Client: The target is 8-oxo-dGTP diphosphatase from Candidatus Hamiltonella defensa, and the design is a 94-residue minibinder.

Target: MKEVKKIDVAIGIIQDTQKKIFITQRHKNVHFAGFWEFPGGKIEKNETPDIALARELFEETRITIRSASLLQMKKEIHDDLITCLYFYLVEKWEGEPCGYEGQKGKWINKSELSALRFPPANDSVIATLLLQK

Starting binder: DEEARLIEQDERLLIVAFYDDDGRPPRRFVVAVELDGGDIVNAYFATEADARRFYRRLRRVARRDPSLEAIEAFLEEAIREGEVDPEAFELIRR

Backbone model:
Amino acid sequence: MKEVKKIDVAIGIIQDTQKKIFITQRHKNVHFAGFWEFPGGKIEKNETPDIALARELFEETRITIRSASLLQMKKEIHDDLITCLYFYLVEKWEGEPCGYEGQKGKWINKSELSALRFPPANDSVIATLLLQK
Amino acid sequence: DEEARLIEQDERLLIVAFYDDDGRPPRRFVVAVELDGGDIVNAYFATEADARRFYRRLRRVARRDPSLEAIEAFLEEAIREGEVDPEAFELIRR
Repeated sequence: MKEVKKIDVAIGIIQDTQKKIFITQRHKNVHFAGFWEFPGGKIEKNETPDIALARELFEETRITIRSASLLQMKKEIHDDLITCLYFYLVEKWEGEPCGYEGQKGKWINKSELSALRFPPANDSVIATLLLQK
Repeated sequence: DEEARLIEQDERLLIVAFYDDDGRPPRRFVVAVELDGGDIVNAYFATEADARRFYRRLRRVARRDPSLEAIEAFLEEAIREGEVDPEAFELIRR
């Protein structure tokens, strides 16, 4: 039996040609209720991060990715859980992003990210986006 | 209530404070710098004073030489001096 559990997560920073970012709001009845987040989810067994990203973004926002690049990978260690977060910059897609699972979604300027609450795991990527406004 | 607050900014550097739900002191400060070539270094601090000290030192180095080599050398020195926790920074390649 393994003592340490590992979860990998693929996350999409959907950026349009005006450098706005698409974000969604977490539902009221979950952990971090009302916080904003970038679309994404767990990478399944036998999935590569890019495949998981495409699946999760389609499920959550109804876009089909045409171009994505790895922006940042962040390892988080909490007790006996190791989480690897793969943040992808998504610059080309088909469709219009929306909160397809019923969550609120919106486009914002990068400079406005500091005015919104995100789970702490996003601190690094938010600092990066604020720097590159 | 601010959720994140931009404390200081230069052409290629910034400090951001991040807050918790009831965050009366910030949970952390991030100093970020963009290098030549587009790579980014983030360094984390518990206090504004430490973040500002690091920011000023980093800015001086980066103005002279924003290359990855120069910044890595600076980080090694800062770690050796105890200014930066070796687990509290990251390099983001572009």

Where do they meet?

Consultant: Mainly along target residues S114 to K133, a largely helical stretch, and the target strand from L71 to K74. All structures and outcomes here are computed; no binder has been made or tested.

Client: The starting design is our incumbent. In the first trial, does F18R make a better or worse binder? Binder F18, on strand 2, rests against target D123 and I126.

Consultant: A far worse one, by prediction, with no reliable placement on the target. Arginine might pair with D123, but probably cannot replace a flat, nonpolar ring against I126.

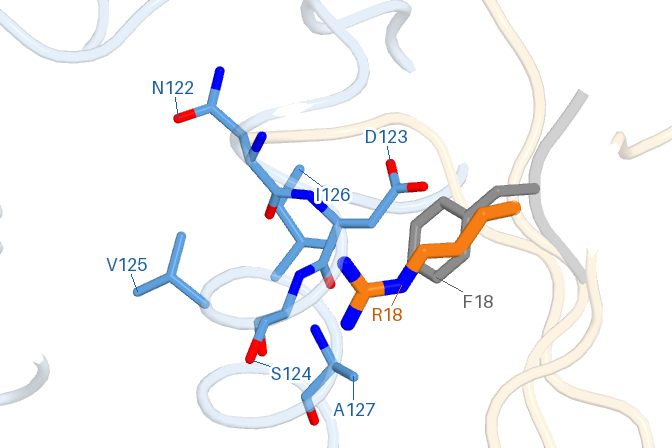
F18R, overlaid on the earlier pose near target D123 and I126, with the old side chain gray, the new orange and target residues blue. These views use one predicted model apiece and draw its polar contacts as dashes; the description keeps to bonds found in a majority of the models.

Client: Is a variant with E3F, R27V and E76D predicted to bind less well? Binder E3 contacts target L116 and salt-bridges R117; binder R27 contacts target P120 and salt-bridges D123. Binder E76 has no steady partner.

Consultant: Yes, less well in the prediction, and the pose is uncertain. Removing two salt bridges could explain it, but no single replacement can be blamed.

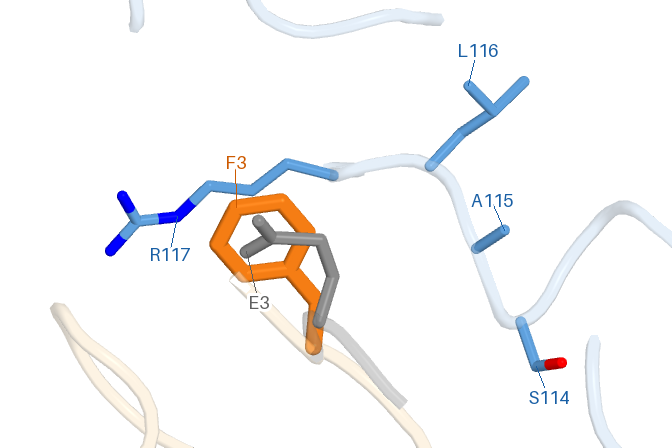
E3F beside target L116 and R117.

Client: Evaluate L14A. Binder L14 lies against target L130 and L131.

Consultant: It probably matches the incumbent, which stays. Alanine still touches target L131, and new contacts elsewhere, including binder V16 with target A127, may compensate for losing L130.

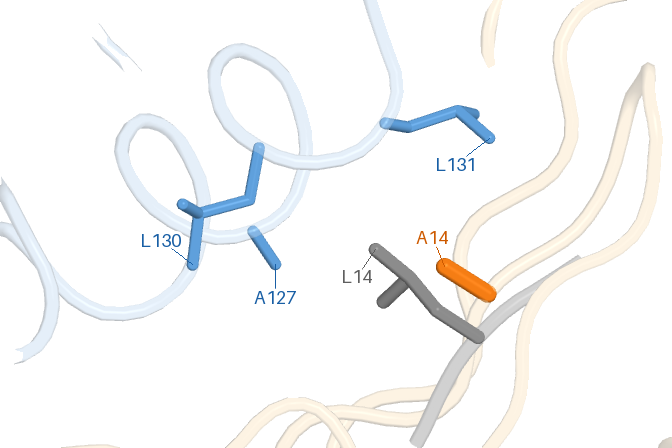
L14A near target L130 and L131.

Client: With V30T and E90Q, would predicted binding suffer? Binder V30 touches target A127; binder E90 salt-bridges target K74 and hydrogen-bonds to S124.

Consultant: Yes, predicted binding suffers, and no dependable pose emerges. Either a hydroxyl in a nonpolar contact or the lost charge opposite K74 could be responsible.

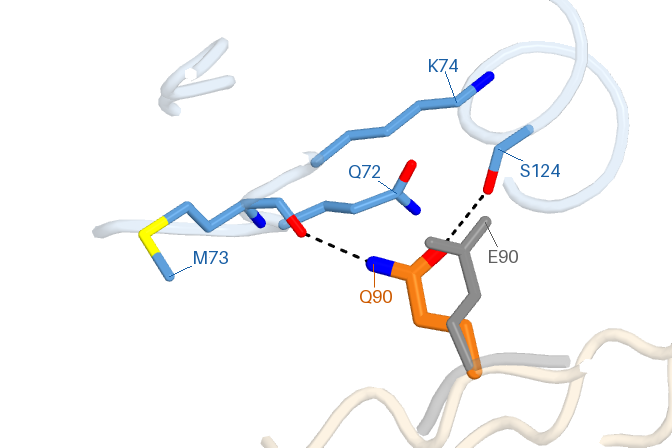
E90Q near target K74 and S124.

Client: Imagine V16A, F18Y and N42L. Besides changing the binder's ring, these alter V16, which touches target L130, and N42, which hydrogen-bonds to target S124. How would computed affinity compare?

Consultant: Predicted affinity is far lower, with the placement unresolved. Reduced packing, an added hydroxyl and a lost hydrogen bond are all plausible causes.

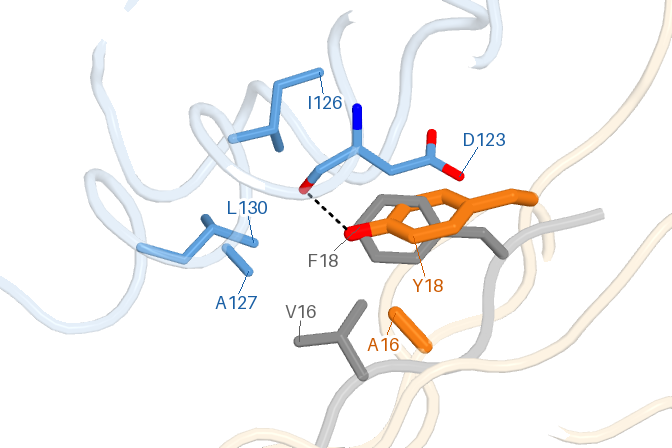
F18Y and V16A near target D123, I126, A127 and L130.

Client: Do R12E and F18H make a better or worse binder? Binder R12 only grazes target L131, while F18 covers target D123 and I126.

Consultant: A much worse one, as modelled, lacking a trustworthy pose. I suspect the smaller, more polar histidine ring, though the charge reversal may contribute.

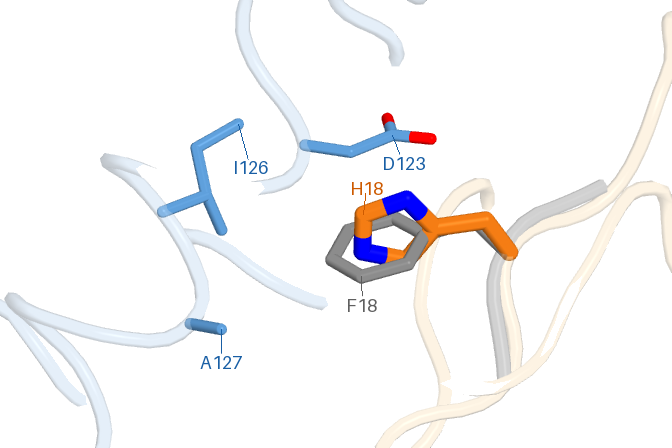
F18H, overlaid on the earlier pose, near target D123 and I126.

Client: Would a variant with E3Q, R27M and R94Y be expected to bind less well? Binder E3 and R27 pair with target R117 and D123, and binder R94 touches target L71.

Consultant: Yes, weaker binding is expected. Glutamine keeps its packing but no salt bridge, and methionine has no steady contact. Tyrosine adds a hydrogen bond to target Q132, but binder Y44 and E90 lose their bonds to target K74. The polar losses apparently outweigh the gain.

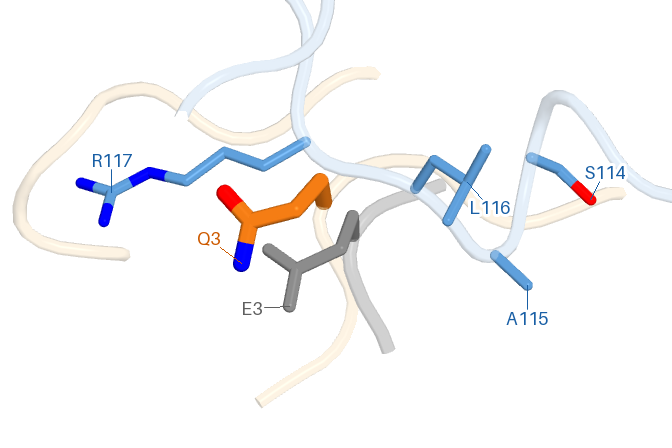
E3Q beside target L116 and R117.

Client: Evaluate F18Y, E34D and I92M. The binder's ring meets target D123 and I126, its E34 meets target L131, and its I92 meets target Q72.

Consultant: They probably fall far below the incumbent, and the model cannot settle the pose. Both F18Y variants fare badly, suggesting the hydroxyl is unwelcome, though neither isolates it.

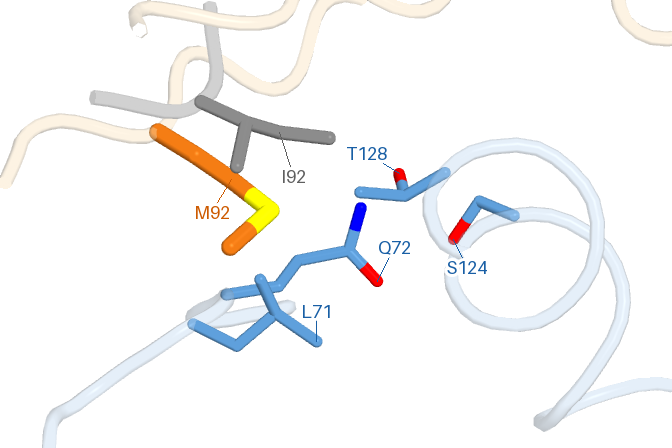
I92M near target L71 and Q72.

Client: Would modelled binding suffer with D20S and R27A? Binder D20 has no steady contact, while R27 reaches target P120 and D123.

Consultant: Yes, by prediction it would. Neither new residue holds the target, and binder E90 loses its salt bridge to target K74. Removing arginine's reach and charge is the likelier cause.

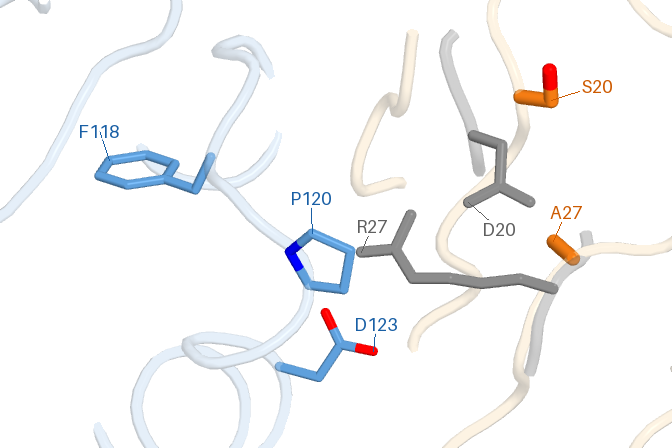
R27A and D20S, shown with target F118, P120 and D123.

Client: Imagine E3Q with E90D. These binder glutamates salt-bridge target R117 and K74, respectively. How would modelled affinity compare?

Consultant: Predicted affinity is higher, making this the new incumbent. Glutamine hydrogen-bonds to the backbone of target F118, and aspartate keeps the K74 bridge. Binder F18 gains target A127, and binder R28 no longer sits close to the like-charged K74. The shorter acid may seat things better, but the credit is shared.

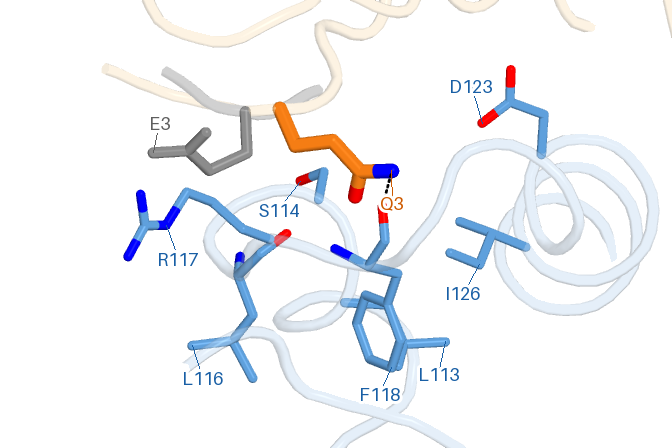
E3Q near target R117 and F118.

Client: On that incumbent, does V30I make a better or worse binder? Binder V30 touches only target A127.

Consultant: A better one, as computed, and it carries forward. Isoleucine reaches target D123 as well as A127, and binder D90 gains a hydrogen bond to target S124. The extra carbon probably fills space against the helix.

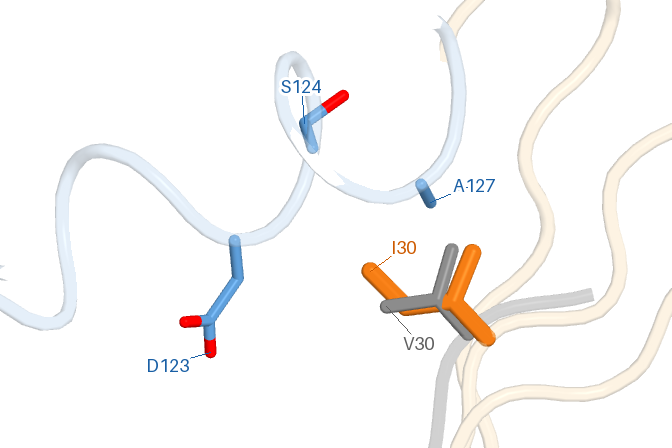
V30I against target D123, S124 and A127.

Client: Is a variant with Q3F, L6I and Y44T predicted to bind less well? Binder Q3 contacts target R117 and F118, binder L6 brushes target K133, and binder Y44 hydrogen-bonds to target K74 and S124.

Consultant: No, it is predicted to bind better, and all three replacements are kept. Phenylalanine lies against target A115, L116 and R117, isoleucine still brushes K133, and threonine has no steady contact. Binder V16 gains target A127, and binder I30 gains target S124. Added packing may outweigh the lost hydrogen bonds. Still, F3 also appears in an earlier combination that fared worse, so its own contribution is uncertain.

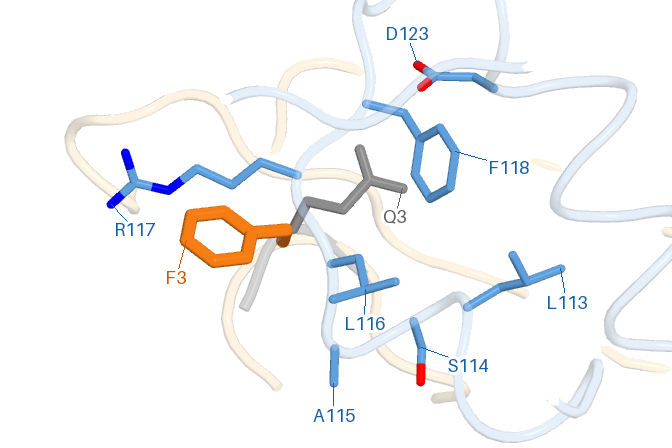
Q3F near target A115, L116 and R117.

Client: Evaluate F18L. Binder F18 now spans target D123, I126 and A127.

Consultant: It probably underperforms the incumbent by a wide margin. Leucine retains only D123, the pose shifts, and binder I30 loses target S124. Being nonpolar seems insufficient here without the ring's size and shape.

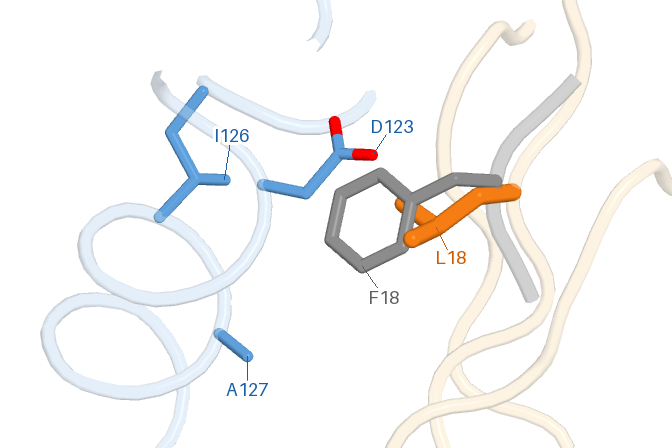
F18L near target D123, I126 and A127.

Client: Would computed binding suffer with D1L and R93M? Binder D1 and R93 just skim target A115 and L71, respectively.

Consultant: No, predicted binding holds steady, and the incumbent stays. Both new side chains remain marginal, which probably explains it, although binder A4 loses its packing against target S114.

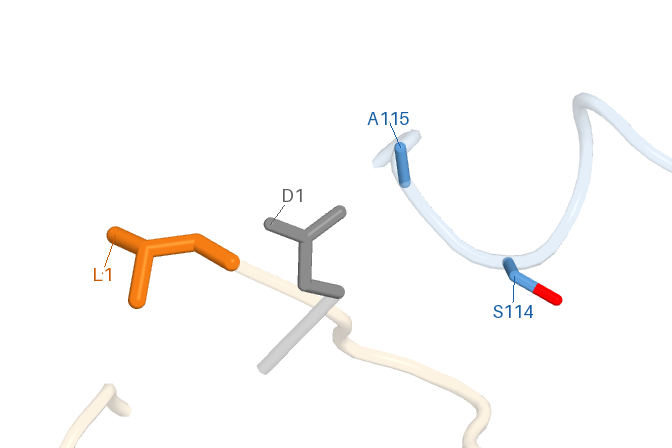
D1L near target S114 and A115.

Client: Imagine A4I with I92F. Binder A4 touches target S114 and shares a backbone hydrogen bond with it; binder I92 contacts target L71 and Q72. How would expected affinity compare?

Consultant: Predicted affinity is comparable, so neither is kept. Isoleucine adds target L113 and I126, and phenylalanine adds target S124, V125 and T128. Binder F18 loses target A127, which may offset that, but the contacts don't fully explain the tie.

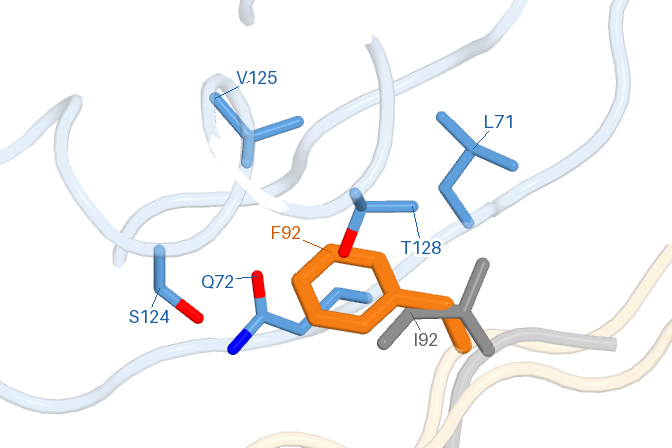
I92F among target L71, Q72, S124, V125 and T128.

Client: Do L13F, R27G and E34N make a better or worse binder? Binder L13 and E34 graze target L131, and binder R27 holds target P120 and D123.

Consultant: A far worse one, in the prediction. Phenylalanine still grazes L131 and asparagine settles against it, but glycine loses both of arginine's contacts. It may also loosen the binder's strand, though its role isn't isolated.

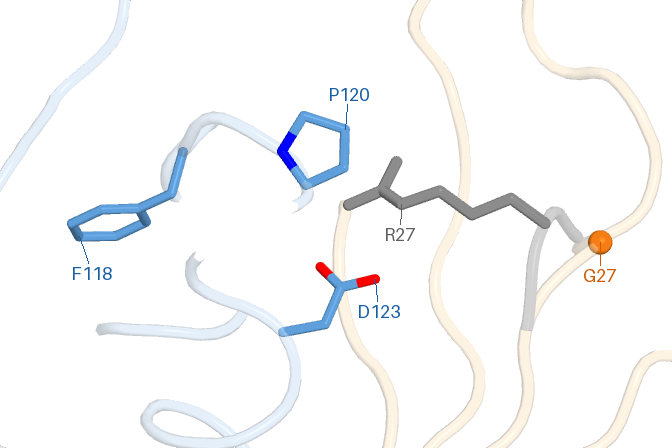
R27G, shown with target F118, P120 and D123.

Client: Which design is best overall?

Consultant: The one carrying E3F, L6I, V30I, Y44T and E90D. It is predicted to bind far better than the start, with a confidently modelled interface.

Its sequence: DEFARIIEQDERLLIVAFYDDDGRPPRRFIVAVELDGGDIVNATFATEADARRFYRRLRRVARRDPSLEAIEAFLEEAIREGEVDPEAFDLIRR

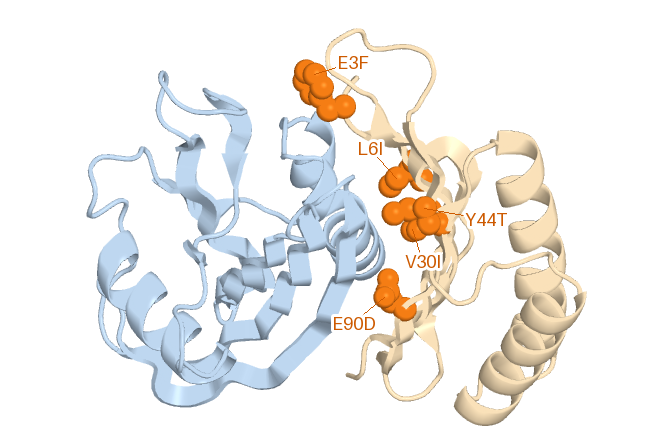
The whole final complex, with the target pale blue, the binder pale orange and side chains changed from the start as orange spheres.

Client: What does this target want from a binder?

Consultant: The predictions favor nonpolar packing on the target helix around I126 and A127, flanked by complementary charges. The core is phenylalanine at binder position 18 and isoleucine at 30. They favor arginine at binder 27 for target D123, joined by binder R28, and an acid at binder 90 for target K74. In the best design, binder N42 hydrogen-bonds to target S124 and T128, while binder F3 covers target A115 to R117.

They argue against replacing binder F18, even with leucine, and against combinations that remove binder R27, or that make position 30 polar while neutralizing 90. Binder positions 1, 4, 14, 92 and 93 look tolerant, but extra contacts there bring no predicted gain in these trials.